Client: The target is the alpha-L-fucosidase C-terminal domain-containing protein from Pricia antarctica.

Target sequence: MKFHFKQGESVRYTKKKDSPSIYAVSLERPKGTMVLDHIQPTEDSQIFMLGYDQPLSYQFTEKKGLVIDITEEVLNTVGESYAYAFKIKGYERN

Starting nanobody sequence: EVQLVESGGGLVQPGGSLRLSCAASGSIPSYGTYAWYRQAPGKGRELVAGILSGDNLYYADSVKGRFTISRDNAKNTLYLQMNSLRPEDTAVYYCAFFVVDVDRHKLIPYWGQGTLVTVSS

In silico complex, binder last:
Amino acid sequence: MKFHFKQGESVRYTKKKDSPSIYAVSLERPKGTMVLDHIQPTEDSQIFMLGYDQPLSYQFTEKKGLVIDITEEVLNTVGESYAYAFKIKGYERN
Amino acid sequence: EVQLVESGGGLVQPGGSLRLSCAASGSIPSYGTYAWYRQAPGKGRELVAGILSGDNLYYADSVKGRFTISRDNAKNTLYLQMNSLRPEDTAVYYCAFFVVDVDRHKLIPYWGQGTLVTVSS
């Protein structure tokens, strides 16, 4: 599955049979939000940033795709890195 | 475990070209994220280019239109073609490979040791 990202982010995806989860890898530190095109969450989806153990807030619209909110608390907890990963739990099967 | 070794650096005049190579060996996952970074003297390591999903490429604004990232899967080798080089491109260039360890819930980085590029008259 291929995805286009407007802010130079990189995405790699892994599917689990019983509960589909997708991982996205960003090569840039997020600045308040992260937008993932061509991903539609389910109503029960949870989104995590690796290194932070609480779900993140997000919104989905057909026009803009999946918009994930990333607070300064989340960024400070994860710390500075050269790449960042997100888990989208509850995403539809590919 | 992934091992990365860069080569192809050297001294070149402004306006010249170089092609960097990054040979990957070991147990290489088929769908990790590859990137080139660079570090100029006295500065932090910055992203130059990345391969997102085979069809999607990322370039920093400072190199867009001049640099081309590519990969030869048969040779497990990542390339950076650098054209129209400028003195500000002088840096140690590093290749990187990032893979999600699903079982550990971690993003695992692998780095090469770097190759020096000097652009000078």

Consultant: Every structure and binding outcome here is computed, and none is measured.

Client: Numbering the nanobody sequentially, is the Tyr31Asp/His105Asp variant a poorer binder than the starting design?

Consultant: No, it is predicted to be better, and becomes the working design. In CDR3, His105 rests against target Leu50 and Lys87, whereas Asp105 forms a salt bridge with Lys87 and a hydrogen bond to target Tyr23. In CDR1, position 31 moves its backbone hydrogen bond from target Arg12 to Thr14. The new charge pair plausibly helps, though either replacement could contribute.

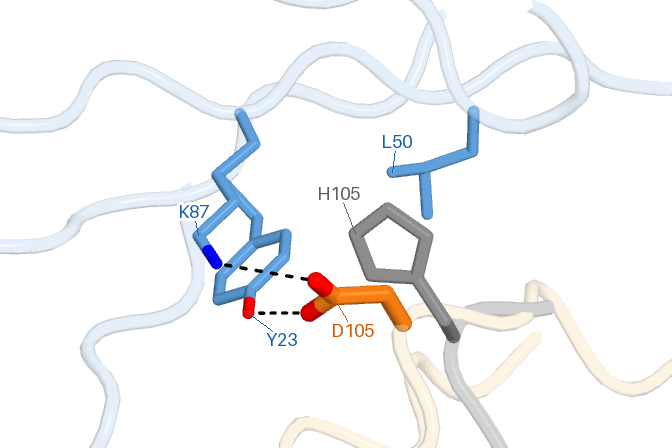
His105Asp beside target Tyr23, Leu50 and Lys87, with the old side chain gray, the new one orange and target residues blue. Here and below, any dashes link polar atoms that lie close in one sampled model; the discussion ignores those that don't recur across predictions.

Client: Briefly, what is the expected effect of Asp103Glu on binding?

Consultant: No real effect is expected, so Asp103 stays. This CDR3 residue only grazes target Lys16, and the longer glutamate finds no lasting partner.

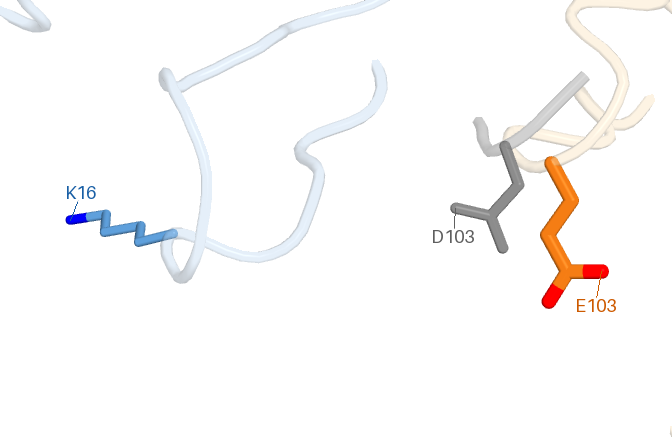
Asp103Glu with target Lys16.

Client: Assume Tyr58Lys is introduced. Is binding predicted to drop?

Consultant: No, it's predicted to rise, and Lys58 joins the working design. Tyr58 in CDR2 lies against target Glu28. Lysine keeps that contact and adds a salt bridge, which likely explains the gain. Nearby, binder Ser53 gains a backbone hydrogen bond with target Val11.

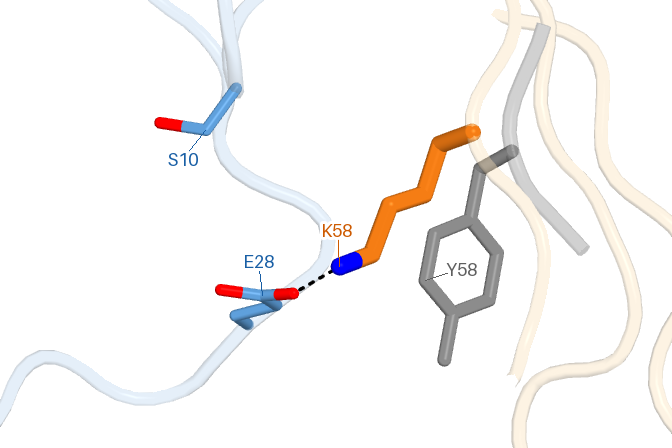
Tyr58Lys with target Ser10 and Glu28.

Client: Predict the consequence of Gly54Pro/Asp103Glu for target engagement.

Consultant: Probably no change, so neither is kept. Gly54 in CDR2 only brushes target Phe5, and proline makes no lasting contact, while neighboring Ser53 loses its hydrogen bonds. Asp103 now forms a salt bridge with target Lys16, which glutamate preserves.

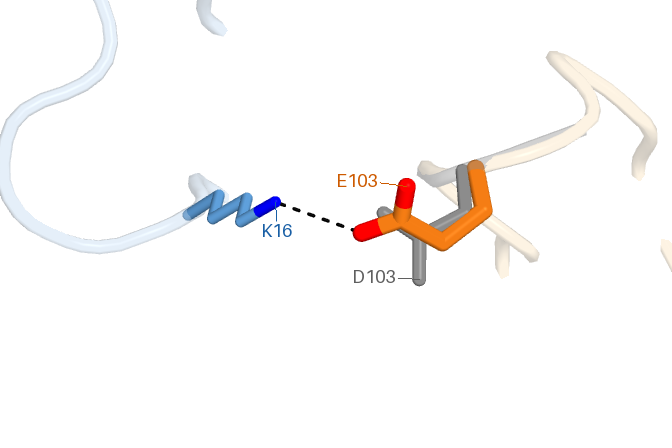
Asp103Glu with target Lys16.

Client: Is Asp31Glu/Ser53Phe/Asp103Gln a poorer binder than the working design?

Consultant: Yes, it is predicted to be poorer, and is dropped. Glu31 loses aspartate's hydrogen bond to target Thr14. Phe53 leans on target His4 and Arg12, giving up serine's bonds to the backbone of Val11 and Tyr13. Neutral Gln103 loses the salt bridge to target Lys16. Any of these losses could matter.

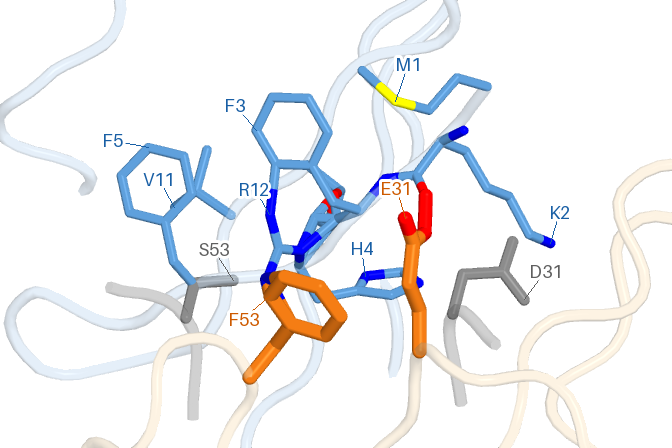
Ser53Phe and Asp31Glu with target residues including Lys2, His4, Phe5, Val11 and Arg12.

Client: What effect should I expect from Leu52His/Leu107Tyr?

Consultant: It is expected to diminish binding greatly, so both leucines stay. Leu52 in CDR2 fits against target Ser10, Val11 and Leu27, while histidine lies against Arg12 instead. Leu107 in CDR3 covers target Val25, Ala83, Tyr84 and Ala85, but tyrosine keeps only the alanines. Both rings seem ill suited to these largely nonpolar spots, though their effects cannot be separated.

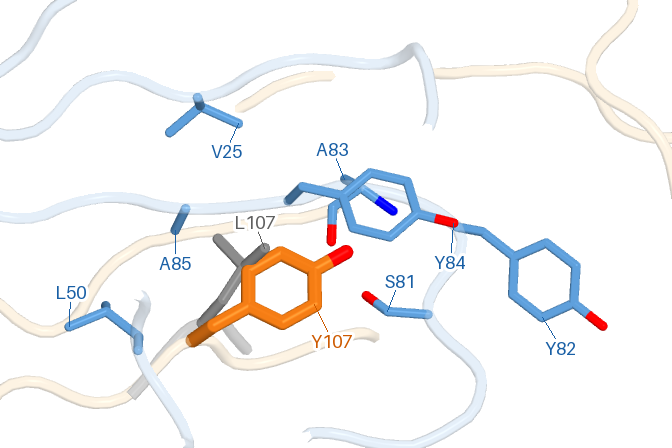
Leu107Tyr with target residues including Val25, Ala83, Tyr84 and Ala85.

Client: Suppose we make Asn56Thr/Val102Asp. Is binding predicted to drop?

Consultant: Yes, it's predicted to drop, and the pair is set aside. Position 56 in CDR2 only skims the target either way. Val102 in CDR3 nestles against target Lys16 and Tyr23, and aspartate keeps only Tyr23. The nanobody shifts, and CDR1 loses hydrogen bonds to target Arg12 and Thr14. Putting a charge in place of a nonpolar contact may be responsible.

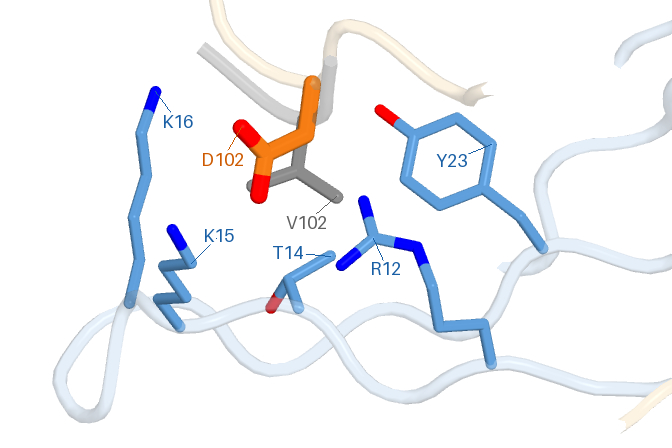
Val102Asp with target residues including Thr14, Lys16 and Tyr23.

Client: What would Gly32Gln/Gly54Glu/Val100Phe do to engagement?

Consultant: Probably much weaker engagement, so none is kept. Gln32 retains glycine's backbone hydrogen bond to target Arg12, and Glu54 finds no partner. In CDR3, Phe100 adds target Leu50 to valine's contacts with Thr14 and Tyr23. However, binder Asp31 leaves Thr14 for Arg12, and binder Thr33 loses Arg12. The added bulk may unsettle CDR1.

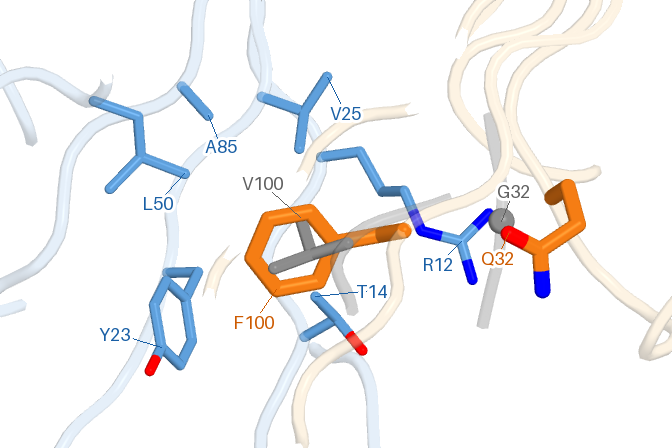
Val100Phe and Gly32Gln with target residues including Arg12, Thr14, Tyr23 and Leu50.

Client: Is the Ile108Leu variant a poorer binder than the working design?

Consultant: No, it is predicted to be equivalent, and Ile108 stays. Neither side chain at this CDR3 position makes lasting contact with the target.

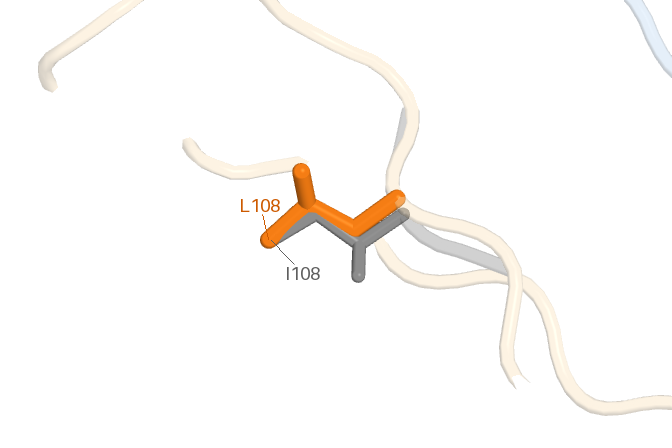
Ile108Leu, with no target residue close enough to be drawn.

Client: In short, what is the expected effect of Ser53Gly/Asn56Asp?

Consultant: Essentially none is expected, so the working design stands. Gly53 gives up serine's contact with target Phe5 and its bonds to Val11 and Tyr13. Asp56, where asparagine hardly reaches the target, gains a salt bridge to target Lys6 and a hydrogen bond to Ser10. Gains and losses may cancel.

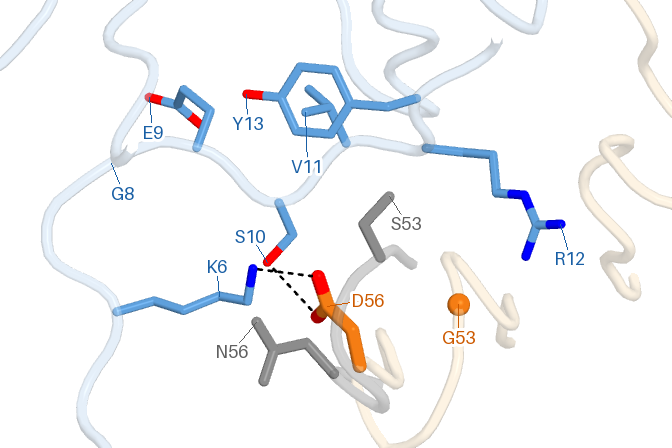
Asn56Asp and Ser53Gly with target residues including Lys6, Ser10, Val11 and Tyr13.

Client: Assume Thr33Gly/Leu52Ile. Is binding predicted to drop?

Consultant: Yes, it's predicted to drop sharply, and both are discarded. Thr33 in CDR1 sits against target Arg12 and Leu27, contacts that glycine all but abandons. Ile52 keeps leucine's partners and adds target Arg12, although neighboring Ser53 loses its hydrogen bonds. A gap at 33 is a plausible cause, but isoleucine's different branching could also matter.

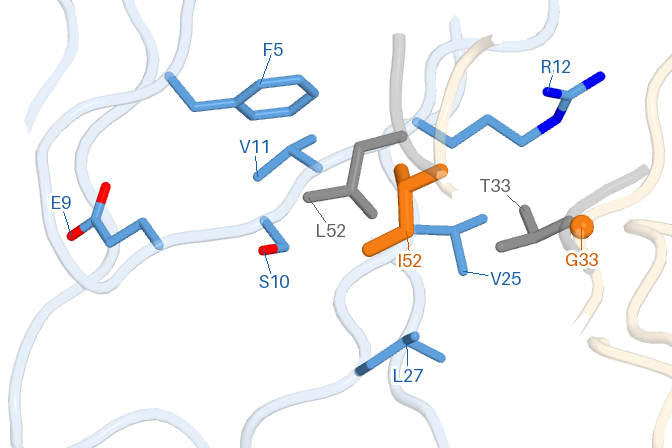
Leu52Ile and Thr33Gly with target residues including Ser10, Val11, Arg12 and Leu27.

Client: Predict the consequence of Asp31Tyr/Lys58Glu/Asp105His for engagement.

Consultant: Probably far weaker engagement, so the working design holds. Tyr31 touches target Thr14 without aspartate's hydrogen bond. His105 loses the bonds to target Tyr23 and Lys87, keeping only Leu50. Glu58 turns a salt bridge into a negative charge facing target Glu28. Undoing earlier gains and adding repulsion likely both count.

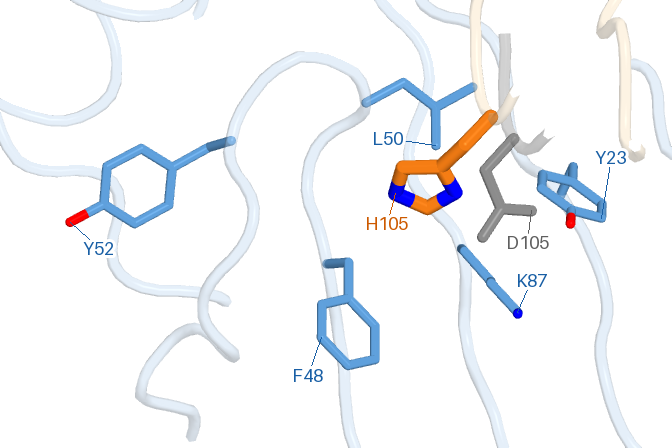
Asp105His with target residues including Tyr23, Leu50 and Lys87.

Client: Is Lys58Arg a poorer binder than the working design?

Consultant: No, an equivalent one in the predictions, so Lys58 stays. Arginine also forms the salt bridge with target Glu28, suggesting that positive charge matters more here than shape.

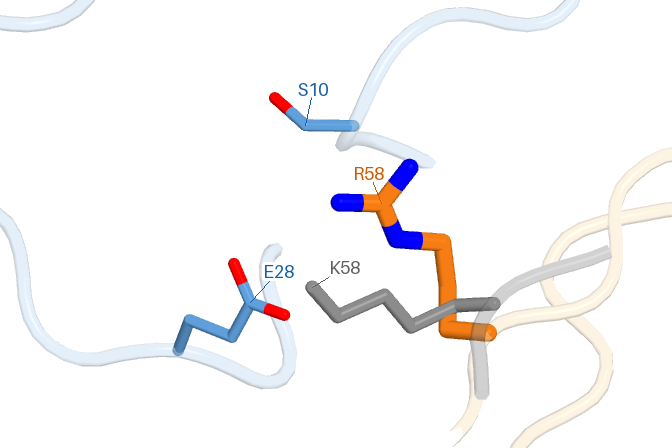
Lys58Arg with target Ser10 and Glu28.

Client: What is the expected effect of Thr33Ile/Tyr34Phe/Pro109Ser?

Consultant: It is expected to enhance binding, and all three enter the working design. Ile33 keeps threonine's contacts with target Arg12 and Leu27 and also reaches Val25. Positions 34 in CDR1 and 109 in CDR3 have no lasting target contact before or after. Fuller nonpolar packing at 33 is the simplest explanation, but the other two could reshape the loops. Binder Ser30, Asn56 and Val102 gain hydrogen bonds, while Ser53 loses two.

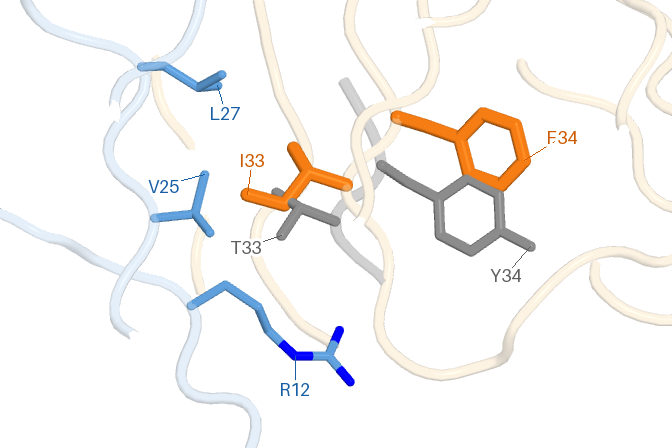
Thr33Ile and Tyr34Phe with target Arg12, Val25 and Leu27.

Client: With Ser30Tyr/Asp31Ser, is binding predicted to drop?

Consultant: No, it's predicted to stay level, and neither is adopted. Position 30 in CDR1 bonds to target Arg12 through its backbone, which tyrosine can do too. Ser31 still touches target Thr14, now bonding through its backbone.

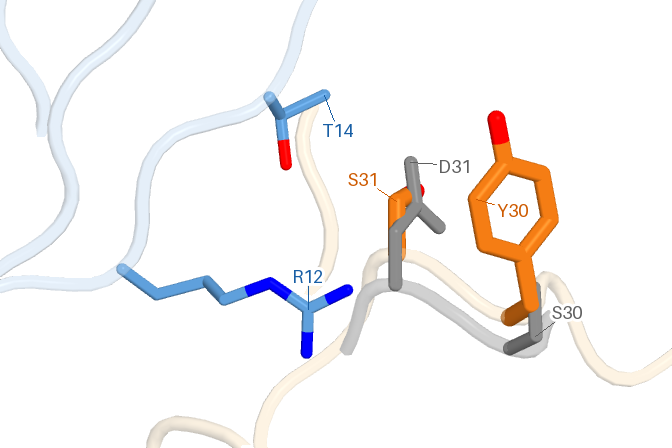
Asp31Ser and Ser30Tyr with target Arg12 and Thr14.

Client: Predict how Gly32Gln/Lys106Phe affects engagement.

Consultant: Probably weaker engagement, so the pair is left out. Gln32 keeps the backbone bond to target Arg12, and position 106 in CDR3 only grazes target Leu50 either way. Binder Ser30 loses its bond to Arg12, while Asp31 gains a salt bridge there. These contacts don't clearly explain the decline. Both Gln32 variants fare worse, hinting that the loop needs glycine's flexibility, but neither tests it alone.

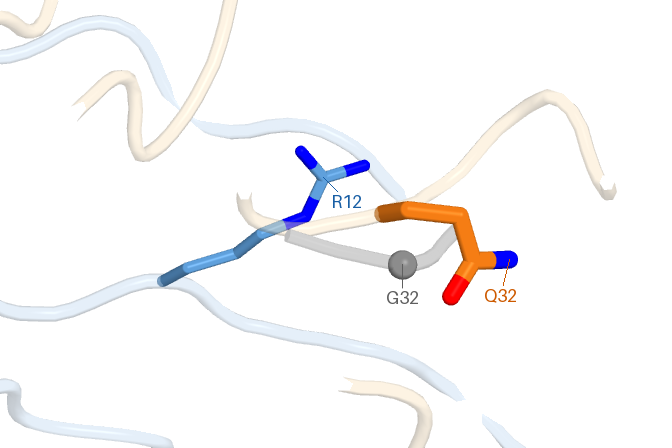
Gly32Gln with target Arg12.

Client: Is Asp31Asn a poorer binder than the working design?

Consultant: No, it is predicted to be equivalent, and Asp31 stays. Asparagine still rests on target Thr14 but loses the hydrogen bond. Neither that bond nor the charge seems essential, which points to Asp105 as the likelier source of the first variant's gain.

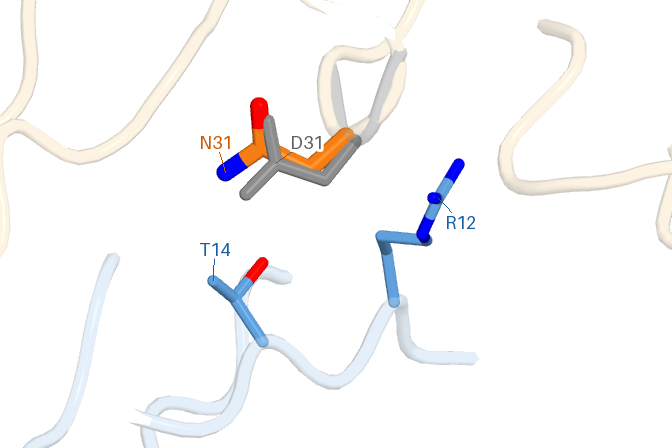
Asp31Asn with target Arg12 and Thr14.

Client: Which design is best overall?

Consultant: The one carrying Tyr31Asp/Thr33Ile/Tyr34Phe/Tyr58Lys/His105Asp/Pro109Ser. It is predicted to bind far better than the starting nanobody, with a confidently modelled interface.

Final sequence: EVQLVESGGGLVQPGGSLRLSCAASGSIPSDGIFAWYRQAPGKGRELVAGILSGDNLKYADSVKGRFTISRDNAKNTLYLQMNSLRPEDTAVYYCAFFVVDVDRDKLISYWGQGTLVTVSS

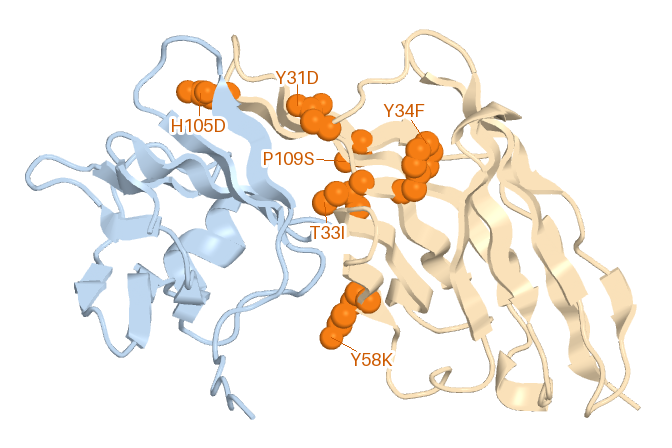
The whole final complex, with the target pale blue, the binder pale orange and side chains that differ from the start as orange spheres.

Client: What does this target want from a binder?

Consultant: The predictions favor nonpolar packing flanked by matched charges. Binder Ile33, Leu47, Leu52, Phe98 and Leu107 cover target Val25, Leu27, Ala83 and Ala85, while Val100 and Val102 meet target Tyr23. Framework Tyr37, Arg45 and Trp111 surround target Tyr82, though these three are never varied.

The clearest preference is lysine or arginine at binder position 58, facing target Glu28. Aspartate suits 105, between target Tyr23 and Lys87, and either acidic residue serves at 103, near target Lys16. The binder's backbone at 30, 32 and 52 bonds to target Arg12, and position 31 accepts aspartate, asparagine or serine beside target Thr14.

The predictions argue against a negative charge at 58 or 102, stripping the side chain from 33, replacing Gly32 or Leu52, and aromatic rings at 100 or 107. Those warnings all come from combined replacements, so each is provisional.